Designing a minibinder for an archaeal UspA domain-containing protein

The target is a UspA domain-containing protein from Archaea: MFKKILYPTDFSEDAEKALEYVKKLKEAGTEEVVILHVIDLVYLEAYEDVYSLEGMDTEQIMEKIKDETMKKLKGIEENLRSHGLKTKLSVRMGKPCAEIVKAAEEENVSLIVLGSTGKGTVSEVVERLLGSTVENVVAHAKTPVLVVR

The starting binder, our first template: MSAVERIIEDFRRLVEILVEEQGISYDDLIVDFGQRLLWSEEQRARQRALVDRRSELYDELEERGEDDEEVQARLEEVMIEMREFEAEVAAQ

Folding the sequences together gives this model.
Amino acid sequence: MFKKILYPTDFSEDAEKALEYVKKLKEAGTEEVVILHVIDLVYLEAYEDVYSLEGMDTEQIMEKIKDETMKKLKGIEENLRSHGLKTKLSVRMGKPCAEIVKAAEEENVSLIVLGSTGKGTVSEVVERLLGSTVENVVAHAKTPVLVVR
Amino acid sequence: MSAVERIIEDFRRLVEILVEEQGISYDDLIVDFGQRLLWSEEQRARQRALVDRRSELYDELEERGEDDEEVQARLEEVMIEMREFEAEVAAQ
Repeated sequence: MFKKILYPTDFSEDAEKALEYVKKLKEAGTEEVVILHVIDLVYLEAYEDVYSLEGMDTEQIMEKIKDETMKKLKGIEENLRSHGLKTKLSVRMGKPCAEIVKAAEEENVSLIVLGSTGKGTVSEVVERLLGSTVENVVAHAKTPVLVVR
Repeated sequence: MSAVERIIEDFRRLVEILVEEQGISYDDLIVDFGQRLLWSEEQRARQRALVDRRSELYDELEERGEDDEEVQARLEEVMIEMREFEAEVAAQ
């Protein structure tokens, strides 16, 4: 069954809920999780606005973003490894939906597990649970996609 | 083709394990059951085209403002087409 999977995270609460379900996939036969974060180009501009006020150049800004990203990913990695899962960390830059699909193919995973990233808690479930990133991944992926809400 | 059917069967089994053995509520999952993997390439391309078009229109709203009536009208047309497509594939 799905032995190697992709878990993309934007570090949101929805992604954290999805992580709890990824842990349970070990009981379904999952052995390895590629933990992916995509640095969204839209957020890069905001990072530059904030950090240039602190006197950092572009290279320093990128190094800081990567370091903070790796710290968060390593926390997730330790959590999954404590549940007996093998892990690999991946950081990419670009449009999240495109990079998620590319990463799934490059890592040869058999399943993508996503949080919904939706807003609202009730009446907007269908449309919010399929936000643009999730919906684009579902439409373009060559694997099944499990979406956790 | 039988490989695709095996993937879909495995995905159904995975969801069953999560719900029946791990105590997860089925309502917490939005599952694709992998049925789109059984669609024709034309059907998959149509879904991708519709999703891409909606995504472009959302990007236009962010750039031009949520109140742009022309973009909103095009979004509604895409949403209608998506509902029609979903009904078509659900009936097959």

All structures and outcomes here are computed predictions; none comes from an experiment.

1. The first mutant changes leucine 29 to isoleucine, arginine 36 to isoleucine and serine 55 to methionine. Leu29, on the binder's strand, contacts target Tyr21 and Leu146; loop residue Arg36 hydrogen-bonds to the target backbone at Val138, Ala141 and Thr143; Ser55 grazes target Lys95 and Asn136. Together, the mutations seem very unfavorable to predicted binding. No reliable complex emerges. Isoleucine cannot donate arginine's side-chain hydrogen bonds, which is one plausible cause.

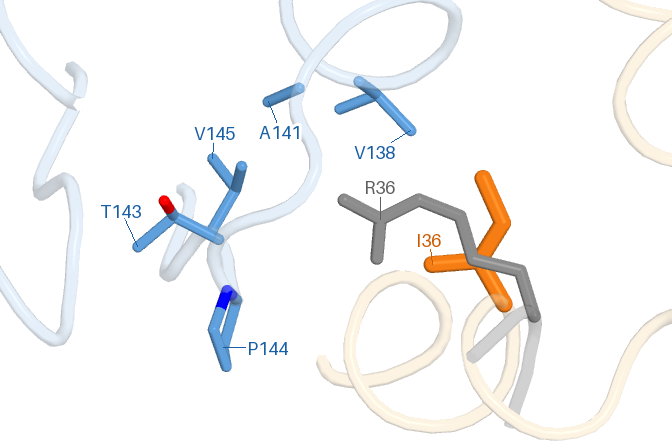
Arginine 36 to isoleucine near target Val138, Ala141 and Thr143, with the old side chain gray, the new one orange and target residues blue. Only one of the repeated predictions is pictured each time, with dashes for its possible hydrogen bonds; the text counts only contacts that most of the models share.

2. In the binder's first helix, we change phenylalanine 11 to proline and glutamine 22 to asparagine. Phe11 rests against target Phe2, Leu111, Pro144 and Leu146, and Gln22 against target Lys24 and Glu27. In this binder, the pair sharply reduces predicted binding. The placement becomes uncertain, probably because proline removes the aromatic ring and disrupts the helix.

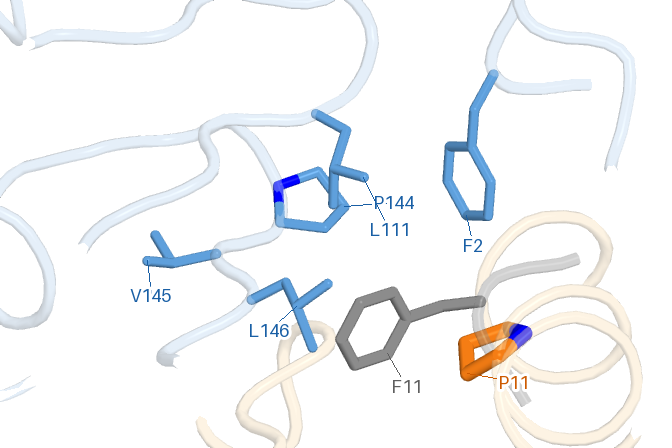
Phenylalanine 11 to proline near target Phe2, Leu111, Pro144 and Leu146.

3. The same helix takes aspartate 10 to isoleucine and leucine 14 to proline. Asp10 touches target Met1 and Phe2; Leu14 touches target Phe2, Leu25 and Ala28. When these enter the template, modelled binding is greatly weakened. Again there is no dependable pose, and a helix-breaking proline is the likelier culprit.

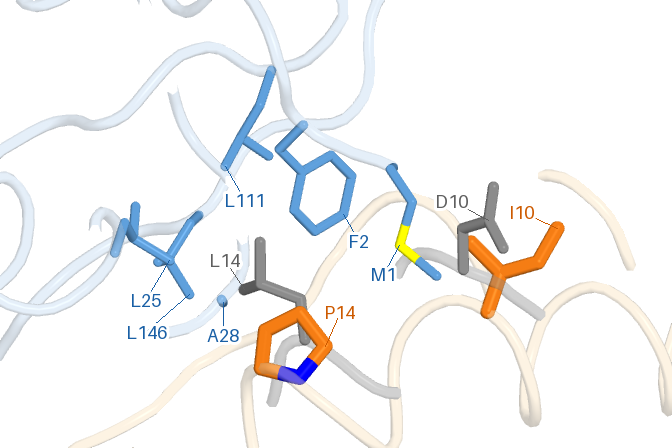
Aspartate 10 to isoleucine and leucine 14 to proline near target Met1, Phe2, Leu25 and Ala28.

4. Next come isoleucine 17 to methionine, leucine 18 to aspartate and leucine 37 to glutamate. The old residues meet the target at Ala28, at Lys24 and Leu25, and at Pro144, respectively. The combination appears highly unfavorable to predicted binding. The binder finds no convincing position, perhaps because charges are costly to bury where leucines sat.

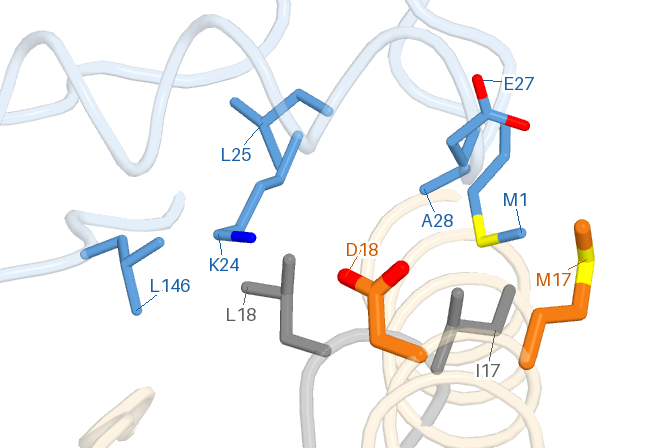
Leucine 18 to aspartate and isoleucine 17 to methionine, overlaid on the template's pose, near target Lys24, Leu25 and Ala28.

5. This mutant carries leucine 29 to lysine, arginine 48 to threonine and arginine 54 to lysine. Leu29 lies against target Tyr21 and Leu146. In the second helix, Arg48 contacts target Ala139 and His140, and Arg54 forms a salt bridge with target Glu135. Here the mutations reduce predicted binding. Thr48 still reaches the same residues and Lys54 keeps the bridge. Lys29 pairs with the backbone of target Arg149 but gives up leucine's hydrophobic contacts, the likely cost.

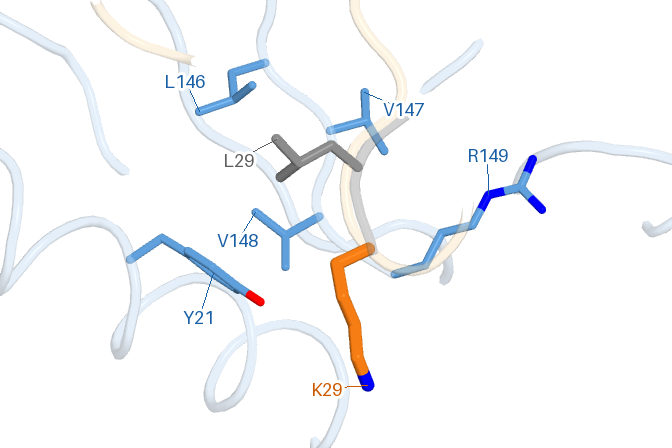
Leucine 29 to lysine near target Tyr21, Leu146 and Arg149.

6. We now try leucine 14 to methionine, tyrosine 58 to arginine and glutamate 66 to leucine. Only Leu14 has steady target contacts, with Phe2, Leu25 and Ala28. With these in the template, computed binding is improved, and the mutant becomes the template. Met14 trades target Ala28 for Leu111 and Leu146, Arg58 meets target Leu129, and Leu66 makes no lasting contact. Flexible methionine may fill the hydrophobic patch better, though its effect is not isolated.

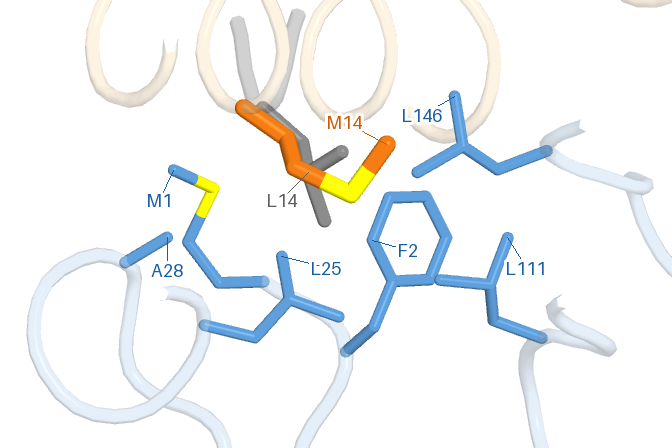
Leucine 14 to methionine near target Phe2, Leu25, Leu111 and Leu146.

7. The mutations are isoleucine 30 to valine, aspartate 52 to asparagine and aspartate 59 to asparagine. Ile30 pairs with the backbone of target Val147 and leans on Val147 and Arg149; Asp52 hydrogen-bonds to target His140; Asp59 skims target Lys95. The set seems unfavorable to predicted binding. Val30 keeps the same partners, but Asn52 loses the hydrogen bond and Asn59 loses touch with the target. These sites may prefer a negative charge.

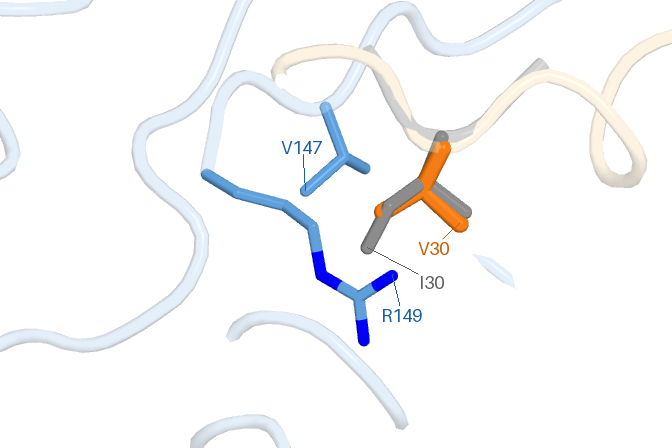
Isoleucine 30 to valine near target Val147 and Arg149.

8. We change isoleucine 24 to valine and arginine 58 to tyrosine. Loop residue Ile24 contacts target Tyr21 and Lys24, and Arg58 contacts target Leu129. In this binder, the pair does not appreciably alter predicted binding, so the template stays. Val24 keeps the same neighbors. Tyr58 spreads across target Leu129, Leu130 and Gly131, while binder Phe33 leaves target Val145; gain and loss may cancel.

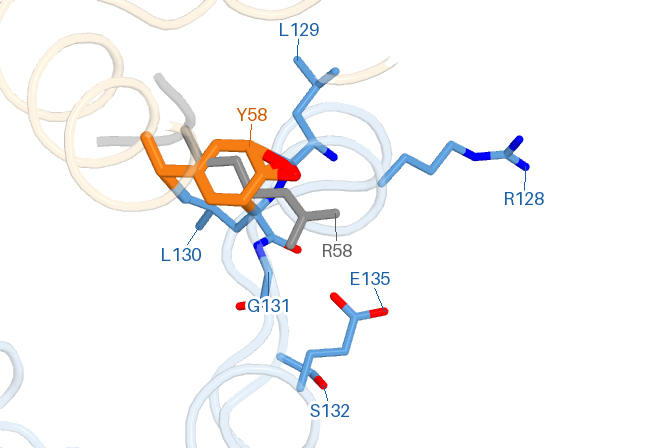
Arginine 58 to tyrosine near target Leu129, Leu130 and Gly131.

9. Isoleucine 24 to valine returns, now with arginine 54 to lysine. Ile24 sits by target Tyr21 and Lys24, and Arg54 bridges to target Glu135. When the pair is introduced, predicted binding is improved, and both mutations are carried forward. Val24 holds its contacts, while Lys54 keeps the bridge and also nestles against Glu135, as does binder Val51. That closer fit may explain the gain, although neither mutation is tested alone.

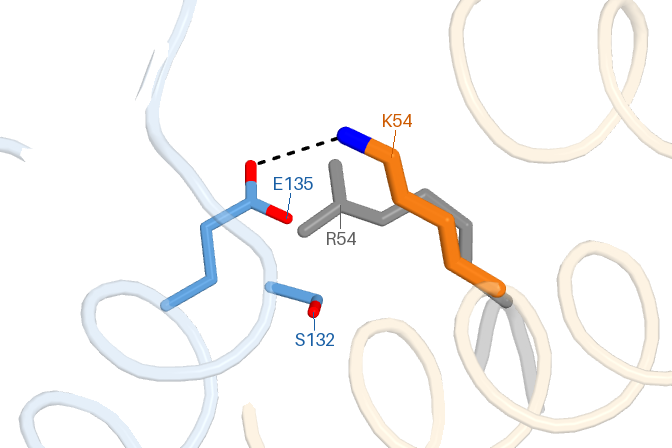
Arginine 54 to lysine near target Ser132 and Glu135.

10. This mutant combines isoleucine 7 to glutamine, phenylalanine 33 to asparagine and arginine 58 to tyrosine. Ile7 touches target Pro144; Phe33 covers target Leu130, Val138 and Val147; Arg58 now only brushes target residues 130 to 132. The combination appears favorable to predicted binding and becomes the template. Gln7 stays on Pro144, Tyr58 meets Leu129, and Asn33 merely grazes Pro144. Meanwhile, binder Asp32 gains contact with target Val138 and hydrogen bonds to the backbone of target Val145. Removing the neighboring ring may let the strands pair further.

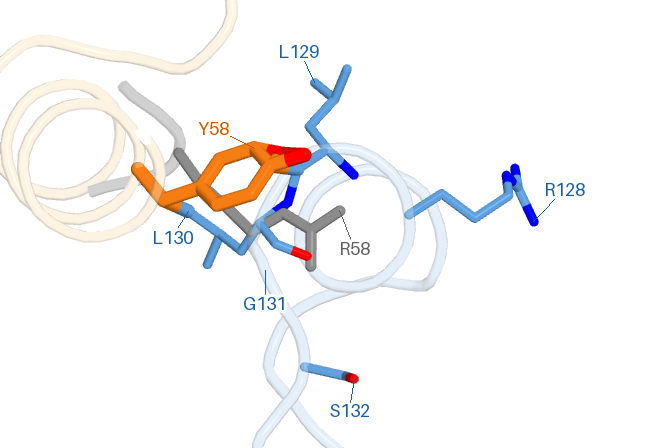
Arginine 58 to tyrosine near target Leu129, Leu130, Gly131 and Ser132.

11. Next are phenylalanine 11 to lysine, isoleucine 30 to glutamate and arginine 44 to aspartate. Phe11 contacts target Phe2, Leu111 and residues 144 to 146; Ile30 lies along target Val147 and Arg149; Arg44 skims target Ala141 and Lys142. Here the mutations strongly reduce computed binding. Glu30 gains a salt bridge with Arg149, but Lys11 retains only Phe2 and Pro144, Asp44 makes no steady contact, and binder Arg36 loses its bonds to target Ala141 and Thr143. The new bridge probably cannot repay the lost hydrophobic packing.

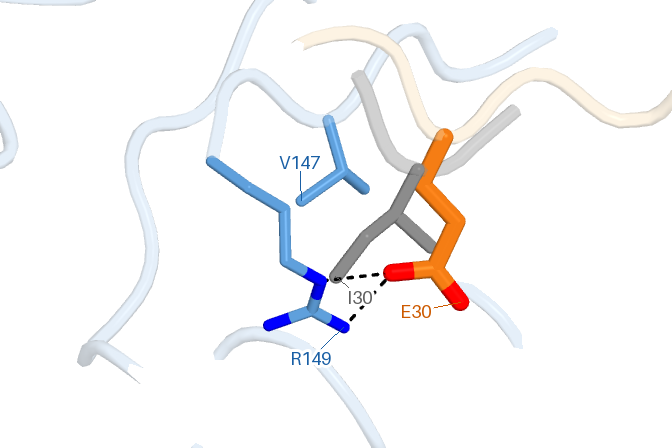
Isoleucine 30 to glutamate near target Val147 and Arg149.

12. We try arginine 12 to aspartate, serine 25 to proline and tyrosine 58 to glutamate. Only Tyr58 steadily touches the target, at Leu129. When these are introduced, modelled binding is improved, and all are kept. Asp12 stays off the interface, Pro25 brushes target Tyr21, and Glu58 sits near the like charge of target Glu135. These contacts do not explain the gain, though proline might stiffen its loop.

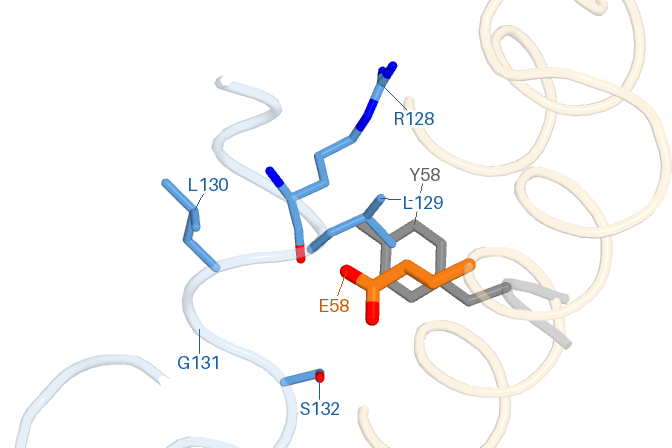
Tyrosine 58 to glutamate near target Arg128, Leu129 and Ser132.

13. The mutations are isoleucine 17 to arginine, arginine 36 to methionine and, in the third helix, methionine 82 to histidine. Ile17 contacts target Ala28, Arg36 bonds to the target backbone at Val138, Ala141 and Thr143, and Met82 grazes target Glu135. The set seems very unfavorable to predicted binding. Arg17 hardly reaches Ala28, His82 remains marginal, and Met36 touches Val138 without hydrogen bonding. As in mutant 1, losing arginine's donor groups is a likely cause.

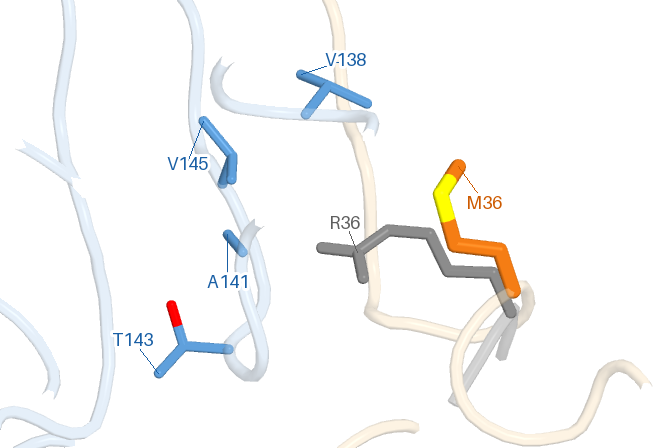
Arginine 36 to methionine near target Val138, Ala141 and Thr143.

14. We change valine 24 to isoleucine and aspartate 32 to isoleucine. Val24 contacts target Tyr21 and Lys24; strand residue Asp32 touches target Val138 and hydrogen-bonds to the backbone of Val145. In this binder, the pair greatly reduces predicted binding. Ile24 keeps its partners, but Ile32 has no stable target contact, and binder Arg36 releases target Ala141 and Thr143. Since earlier templates tolerate Ile24, the loss of Asp32 is probably responsible.

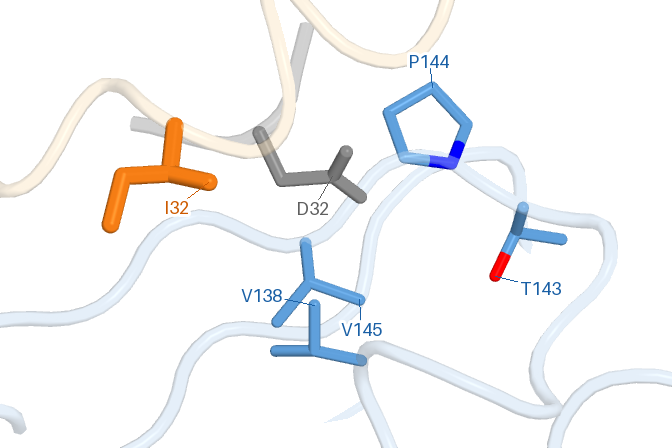
Aspartate 32 to isoleucine near target Val138, Thr143 and Val145.

15. This mutant has phenylalanine 11 to tryptophan, proline 25 to alanine and leucine 75 to serine. Phe11 occupies the target patch around Phe2, Leu111 and Leu146, Pro25 brushes target Tyr21, and Leu75 has no steady target contact. With these in the template, predicted binding is weakened. Trp11 loses Phe2, and Ala25 and Ser75 are off the interface. Binder Met14 also loses Leu111, and Asp32 its backbone pairing with target Val145, suggesting that the larger ring displaces its neighbors.

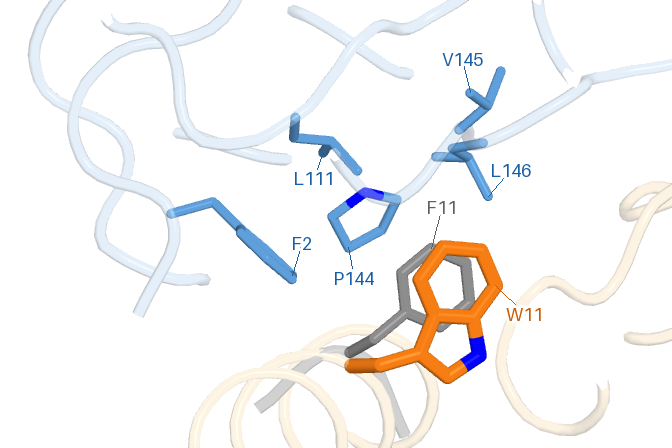
Phenylalanine 11 to tryptophan near target Phe2, Leu111, Pro144 and Leu146.

16. We change phenylalanine 11 to leucine and leucine 66 to methionine. Phe11 fills the same patch, while Leu66 grazes target Glu124. The pair appears unfavorable to predicted binding. Met66 makes no lasting contact, and Leu11 keeps target Phe2 and Pro144 but misses Leu111, Val145 and Leu146. Leucine is probably too small for this site.

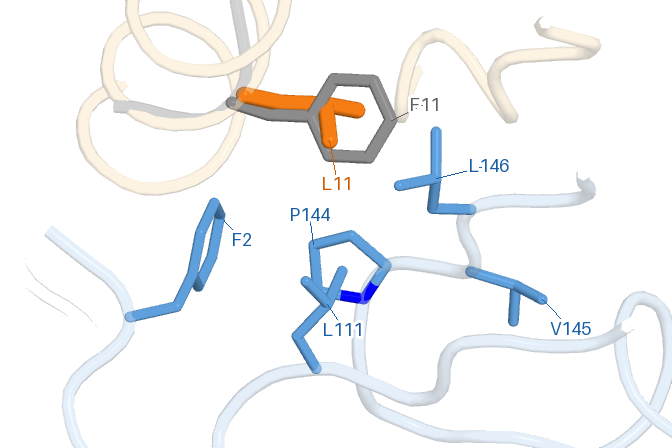
Phenylalanine 11 to leucine near target Phe2, Leu111, Pro144 and Leu146.

The best design is mutant 12, which has a confidently modelled interface and is predicted to bind far better than the start. It carries Gln7, Asp12, Met14, Val24, Pro25, Asn33, Lys54, Glu58 and Leu66.

Its sequence: MSAVERQIEDFDRMVEILVEEQGVPYDDLIVDNGQRLLWSEEQRARQRALVDRKSELEDELEERGLDDEEVQARLEEVMIEMREFEAEVAAQ

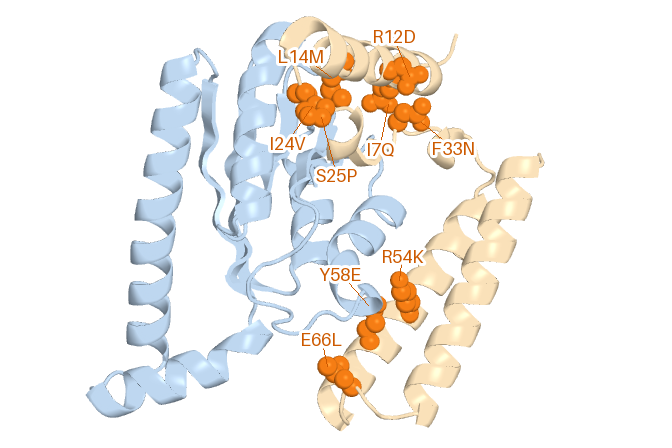
The final complex, with the target pale blue, the binder pale orange and side chains that differ from the start as orange spheres.

What does this target want? The predictions favor a hydrophobic helix face over target Phe2, Leu25, Ala28, Leu111 and Leu146, with phenylalanine at binder position 11, methionine at 14 and aliphatic residues at 17 and 18. Beside it, they favor a binder strand paired with target Val145, Val147 and Arg149: Asp28 bridges to target Lys17, Leu29 and Ile30 supply hydrophobic packing, and Asp32 bonds to the target backbone. Binder Arg36 supplies donors to the backbone at target Val138, Ala141 and Thr143. On the second helix, they favor lysine at 54 opposite target Glu135 and aspartate at 52 opposite target His140.

Because the mutations come in groups, these single-position preferences are inferences. The predictions argue against prolines within the first helix, charges at binder positions 11, 17, 18 and 29, larger or smaller replacements for Phe11, and nonpolar replacements for Asp32 or Arg36.